User: The target is a methyl-accepting transducer domain-containing protein from Betaproteobacteria.

Target sequence: MGDVVATMQEINDSARKIVDIISVIDGIAFQTNIPALNAAVEAARAGEQGRGFAVVASEVRNLAQRSAAAAKEIKTLIGDSVDKVESGSPLVNEAGHTMEEIVGSIRRVADIMGDISAASMEQSSGIEQVNLAVTQMDENTQKNAALVEEAAAAAESLEEQSRYLVDAVAMFRTGLPAGGRRTADLAA

Starting minibinder: NNNNKSFFVIIVEKFLKKIKKEAQSILEKLEKLIESGDDEDDEEPKEFYEVVKKMEKKFDELLEKLLS

Here is the predicted structure of the unmutated complex.
């Protein structure tokens, strides 16, 4: 941005120098035109003998007038060119301000991404702890399943023992003298 | 010769060189008129020659100023 402003100043300074030079040409054209007119008048007063001089005086006057017209045209071209450069300056400045806003917005996004990254790392650590807890719960579930199987086996054994006791008690109540049966099986 | 001449300098340089060349052509015509006149008392063409010469010199000075 500063380079563009400096370049525009250089263009304006150069144009001012050149316009000054061109303005001197207007003065030279004026200072030449008057003697050329006087020469044309004197040539006319000389009649036939002044015809060659009259042509040359006319040529000088024509050159002076064309020089002034061309100088004016060049001055207008320079002025138009400078005006176009100056009209572009606010657009460049506005673009520069927009670029600064974009850079600022990008920095804010980068800061937010840093915060998101830190939070994501904390979430990852928390997920790891959950994974460990889930693994431990799975181990406990397997131990509980094994304990349930052992409890079922113990319940089945207790049922079998109860049946032996019921049978032994029923033998005493029926009073059947079994001959080979021990009545002490129930007294233990 | 400066490759970094501004566009404005190039245009004005061409203009001044063209004017100088035309002024020189006019001076040559005046010299011939003065020589062919044979009238030693005719000071008006000689005075006018000096005016045109002064004009050419001023344009040459402007060209030097432009290129300096």
């Amino acid at each position: 941005m500063g380079d563009v402003v400096a370049t525009m100043q250089e263009i304006n300074d150069s144009a001012r120098k050149i316009v000054d030079i061109i303005s001197v040409i207007d003065g030279i054209a004026f200072q030449t035109n008057i003697p050329a007119l006087n020469a044309a008048v004197e040539a006319a007063r000389a009649g036939e003998q002044g015809r060659g001089f009259a042509v040359v005086a006319s040529e000088v006057r024509n050159l002076a007038q064309r020089s002034a017209a061309a100088a004016k045209e060049i001055k207008t071209l320079i002025g138009d060119s400078v005006d176009k450069v100056e009209s572009g300056s606010p657009l460049v400045n506005e673009a520069g301000h927009t670029m600064e806003e974009i850079v600022g917005s990008i920095r804010r996004v980068a800061d937010i991404m840093g915060d998101i990254s830190a939070a994501s790392m904390e979430q990852s650590s928390g997920i790891e702890q959950v994974n460990l807890a889930v693994t431990q719960m799975d181990e406990n579930t397997q131990k509980n399943a094994a304990l349930v199987e052992e409890a079922a086996a113990a319940a089945e054994s207790l049922e079998e023992q109860s049946r032996y006791l019921v049978d032994a008690v029923a033998m005493f109540r029926t009073g059947l003298p079994a001959g080979g049966r021990r009545t002490a099986d129930l007294a233990a | 010769n400066n490759n970094n001449k501004s566009f404005f300098v190039i245009i004005v340089e061409k203009f001044l060189k063209k004017i100088k060349k035309e002024a020189q052509s006019i001076l040559e015509k005046l010299e011939k008129l003065i020589e062919s006149g044979d009238d030693e008392d005719d000071e008006e063409p000689k005075e006018f020659y000096e005016v045109v010469k002064k004009m050419e010199k001023k344009f040459d000075e402007l060209l030097e100023k432009l290129l300096s």

Every structure and every shift in binding here is a prediction, not a measurement.

The first step is L33Q. The binder's L33, in helix 1, rests against the target's G52 and V56. What does glutamine do there?

Advisor: The change is expected to hurt. Q33 stays against the target's G52 and hydrogen-bonds to the backbone of G52 and F53, but loses V56. The new bonds probably fail to repay the loss of leucine's nonpolar contact. The starting design remains the running best.

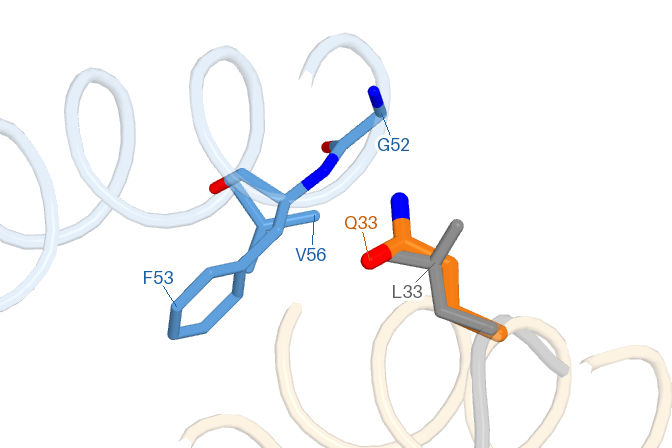
L33Q beside the target's G52, F53 and V56, with the old side chain gray, the new one orange and target residues blue. Throughout, dashed lines are the polar contacts of just the one model drawn; the text counts only contacts that most of the models share.

User: What about L33T, replacing the same leucine beside the target's G52 and V56?

Advisor: Threonine is also expected to hurt, so leucine stays. T33 touches the target's F53 in place of G52 and V56. With both polar replacements faring worse, this spot seems to prefer a hydrophobic side chain.

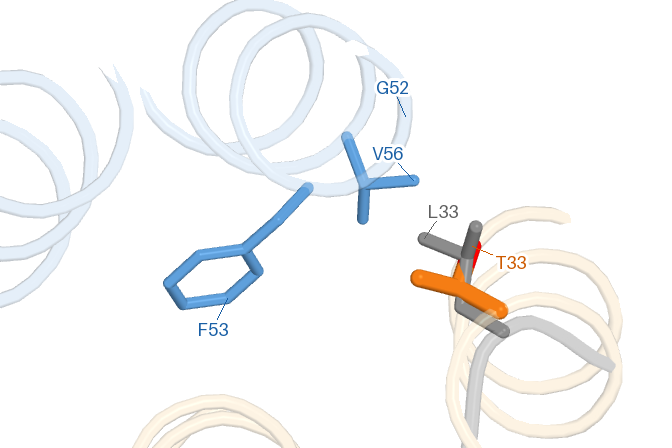
L33T with the target's G52, F53 and V56.

User: Next come V52T and K65E together, in helix 2. The binder's V52 meets the target's V60, while K65 only grazes the target's K17 and I21.

Advisor: The pair is expected to hurt badly and is dropped. The binder has no reliable predicted placement, so there are no new contacts to read. A hydroxyl beside the target's nonpolar V60 could be costly, as could the charge reversal, but this step cannot separate them.

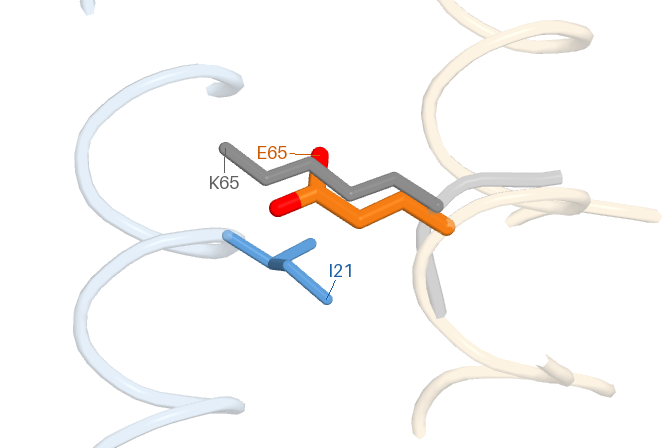
K65E near the target's I21.

User: How do P45I and L62A fare together? In helix 2, P45 lies against the target's F53, and L62 against its I21, V24 and I28.

Advisor: They are expected to make little difference, and neither is kept. I45 still meets the target's F53, while A62 just brushes I21. The binder's K29, L33 and M55 gain contact with the target's V56, F53 and I28 respectively, and the binder's K58 loses its hydrogen bond to the target's Q31. The gains may offset what the small alanine gives up.

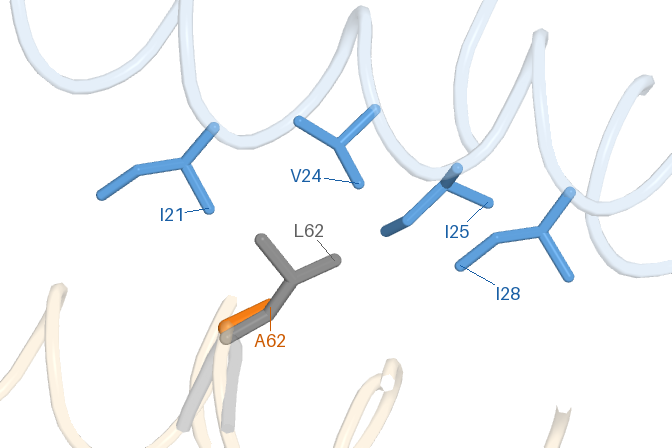
L62A with the target's I21, V24, I25 and I28.

User: And L30T? This helix 1 leucine sits against the target's F53 and V56.

Advisor: That is expected to hurt a great deal, so L30 stays. The prediction no longer settles on a trustworthy binding arrangement. Threonine is shorter, more polar and less suited to a helix, so it plausibly covers this hydrophobic patch poorly.

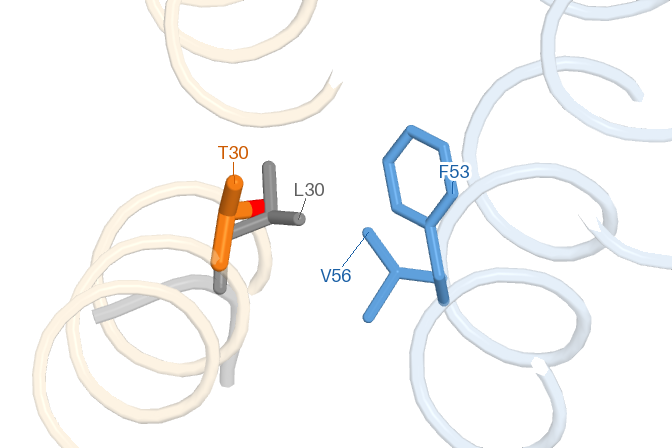
L30T with the target's F53 and V56.

User: The binder's E44, in helix 2, touches the target's E42, putting like charges close together. What happens with E44K?

Advisor: It is expected to hurt severely and is not kept. K44 touches the target's E42 and forms a salt bridge with it. That looks favorable, so the contacts do not explain the result.

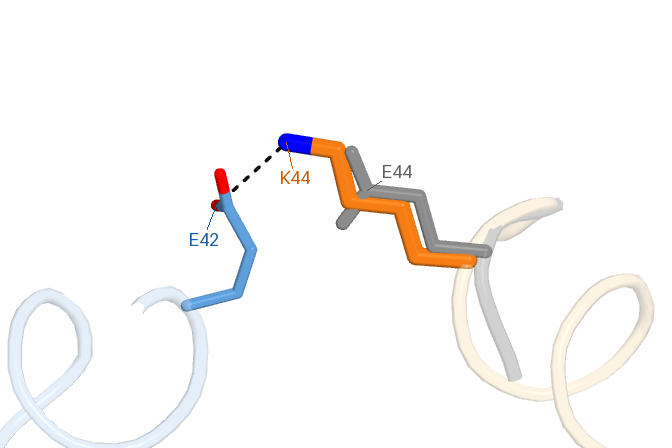
E44K beside the target's E42, with the old binder overlaid on the new pose.

User: What about K65I alone, at the helix 2 lysine that skims the target's K17 and I21?

Advisor: Predicted binding is about the same, and the running best stands. I65 only brushes the target's K17, while the binder's M55 picks up the target's I28. Position 65 is probably too peripheral for a hydrophobic side chain to bury much surface.

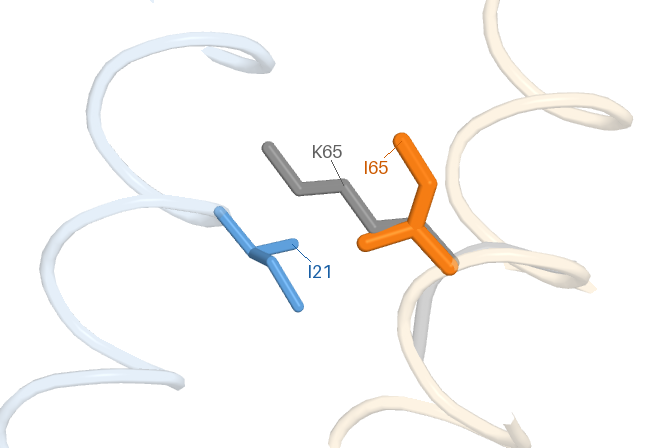
K65I near the target's I21.

User: The next change is D41L, in the loop between the binder's helices. D41 has no consistent contact with the target.

Advisor: This one is expected to help, and it becomes the running best. L41 reaches the target's A46 and F53, and the binder's E44 now touches F53 too. Leucine likely extends the hydrophobic interface into the loop. Removing a negative charge near the target's E42 may also contribute.

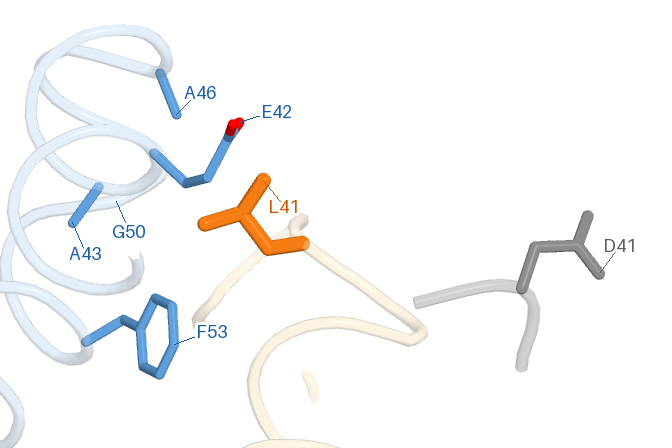
D41L with the target's E42, A43, A46, G50 and F53, the old binder overlaid on the new pose.

User: With L41 in place, what about I19H and V51W? I19, in helix 1, contacts the target's L63 and S67, and V51, in helix 2, contacts its P35.

Advisor: Together they are expected to hurt heavily, and both are discarded. H19 keeps those neighbors and hydrogen-bonds to the target's S67, while W51 spreads over the target's Q31, T32 and P35. However, the binder's V52, K58 and F59 lose their contacts with the target's V60, Q31 and I25 respectively. The bulky tryptophan may push helix 2 out of place, or histidine may be too polar beside L63.

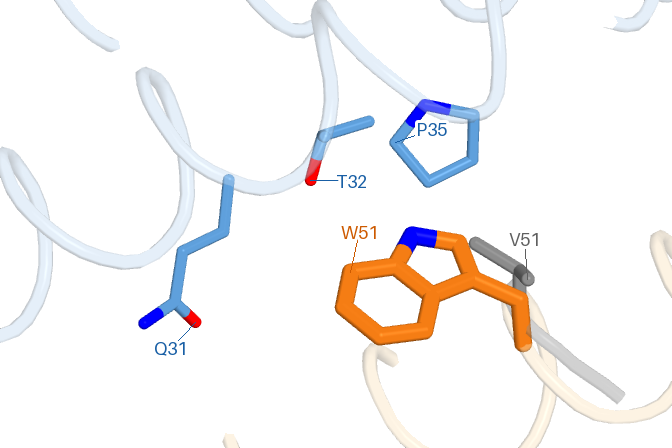
V51W with the target's Q31, T32 and P35.

User: Next are F15W and E44R. In helix 1, F15 nestles among the target's I25, S67, A70 and I74, while E44 touches the target's F53 and lies near its E42.

Advisor: The combination is expected to hurt, so the running best is unchanged. W15 retains only the target's A70. R44 keeps F53 and forms a salt bridge with E42. Elsewhere, the binder's V12, M55 and L66 gain contacts, but its L16, L41 and K58 lose the target's I25, A46 and Q31 respectively. Tryptophan may be too large for phenylalanine's site, though a positive charge at 44 fared poorly before, so either change could be responsible.

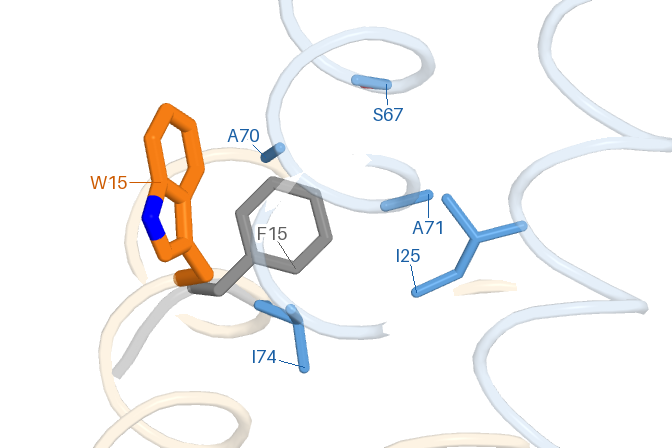
F15W with the target's I25, S67, A70, A71 and I74.

User: What about I19V with L62M? I19 meets the target's L63 and S67, and in the running best L62 meets its I21, V24, I25 and I28.

Advisor: Little change in binding is expected, and the pair is set aside. V19 keeps the target's L63 but loses S67, and M62 keeps its neighbors apart from I28. The binder's K65 settles against the target's I21. Both replacements are hydrophobic, which probably preserves enough of the fit.

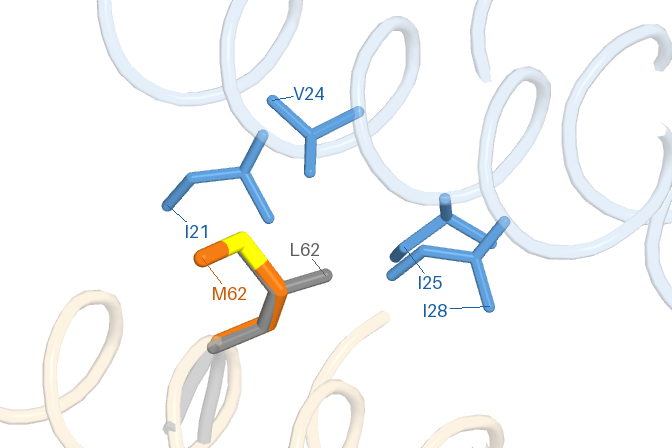
L62M with the target's I21, V24, I25 and I28.

User: Now D38N and F59Y. The binder's D38, in the loop, lightly touches the target's Q49, and its F59, in helix 2, lies against the target's I25 and I28.

Advisor: These are expected to help, and both join L41 in the running best. N38 hydrogen-bonds to the backbone of the target's Q49. Y59 keeps the target's I28 but not I25, and the binder's L41 adds contact with the target's E42. Asparagine can donate a hydrogen bond where aspartate cannot, which may steady the loop, while tyrosine preserves an aromatic ring. Neither change is tested alone, so the credit belongs to the pair.

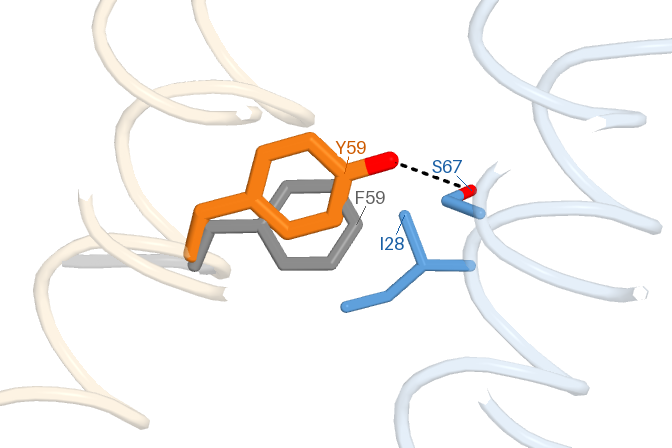
F59Y with the target's I28 and S67, the old binder overlaid on the new pose.

User: What does E44D do? The binder's E44 now touches the target's E42 and F53.

Advisor: It is expected to be roughly neutral, so E44 stays. D44 keeps the same neighbors and the same like-charge pairing, although the binder's L41 loses the target's E42 and A46. Side-chain length seems to matter little here when the negative charge is retained.

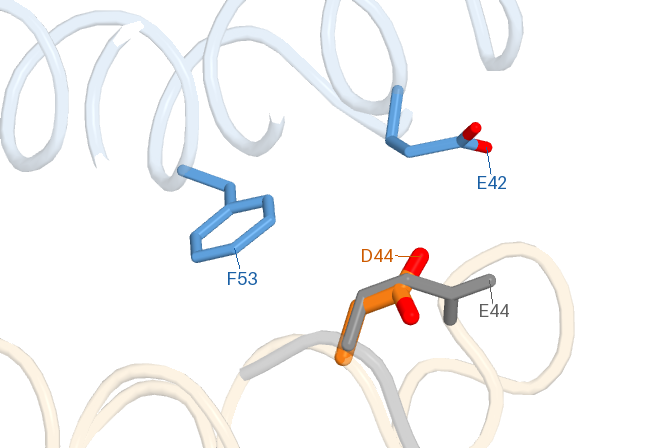
E44D with the target's E42 and F53.

User: And L30K, replacing the leucine against the target's F53 and V56?

Advisor: Lysine is expected to hurt greatly, and L30 is retained. As with threonine, no dependable bound arrangement emerges. A short polar residue and a long charged one both fare badly, suggesting that this patch needs a hydrophobic partner.

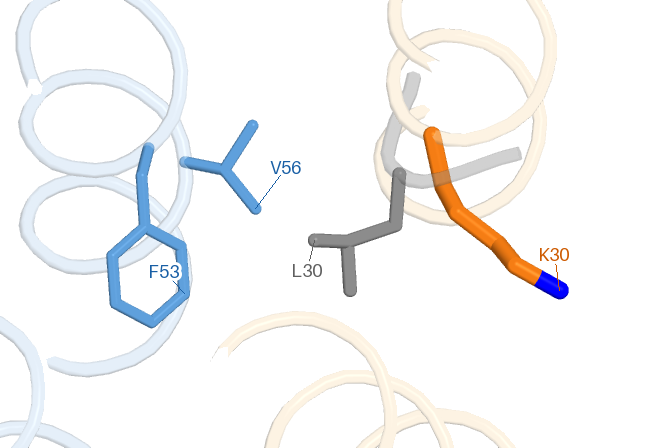
L30K with the target's F53 and V56.

User: What about P45I by itself, at the proline touching the target's F53?

Advisor: No real difference is expected, and the running best keeps its proline. I45 also lies against the target's F53, while the binder's F48 loses the target's V56. Either nonpolar side chain appears able to supply the F53 contact.

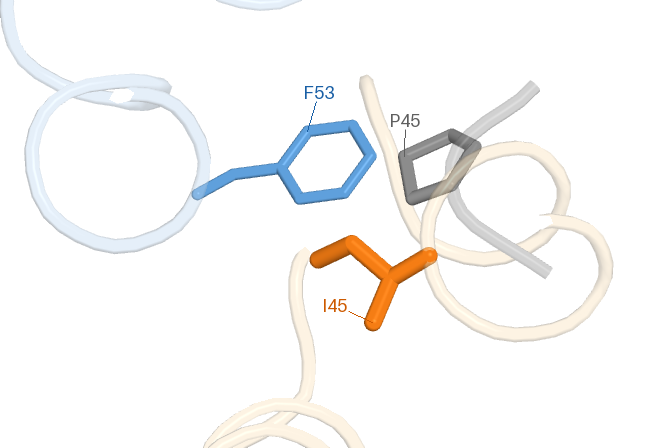
P45I with the target's F53.

User: How about K29M with V51I? The binder's K29, in helix 1, rests against the target's E59 and forms a salt bridge with it, and V51 touches the target's P35.

Advisor: They are expected to hurt considerably and are not adopted. M29 contacts the target's V56 instead of E59, while I51 stays on P35. Losing the salt bridge is a plausible cause. However, both steps that enlarge position 51 fare badly, and neither isolates it, so crowding there is also possible.

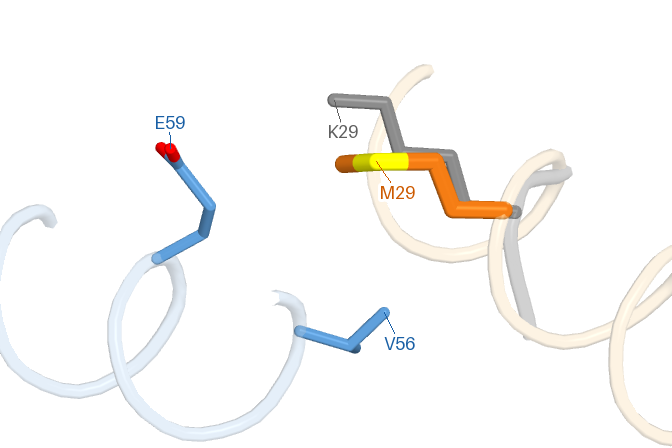
K29M with the target's V56 and E59.

User: Which design is best overall?

Advisor: The one carrying D38N, D41L and F59Y. It is expected to bind far better than the start, and its interface is predicted with confidence.

Final sequence: NNNNKSFFVIIVEKFLKKIKKEAQSILEKLEKLIESGNDELDEEPKEFYEVVKKMEKKYDELLEKLLS

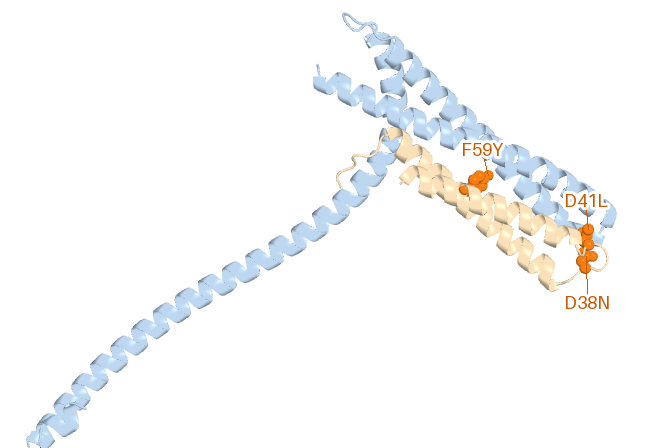
The whole final complex, with the target pale blue, the binder pale orange and side chains that differ from the start as orange spheres.

User: What does this target want from a binder?

Advisor: The predictions favor a long hydrophobic face across two helices. The clearest preferences are leucine at binder positions 30 and 33, by the target's G52, F53 and V56, and at loop position 41, by its A46 and F53. N38 and Y59 are favored as a pair.

The binder's F8, F15, I19, F48 and V52 carry further nonpolar contact, while its E22 and K29 form salt bridges with the target's R66 and E59. Their individual contributions are untested. Binder positions 45 and 65 tolerate isoleucine, and 62 accepts alanine or methionine in the pairs tried.

The predictions favor avoiding polar residues at binder positions 30 and 33 and keeping 44 acidic, despite the target's nearby E42. They also suggest caution with extra bulk at 15 or 51 and with removing the K29 salt bridge, though that evidence comes only from paired changes.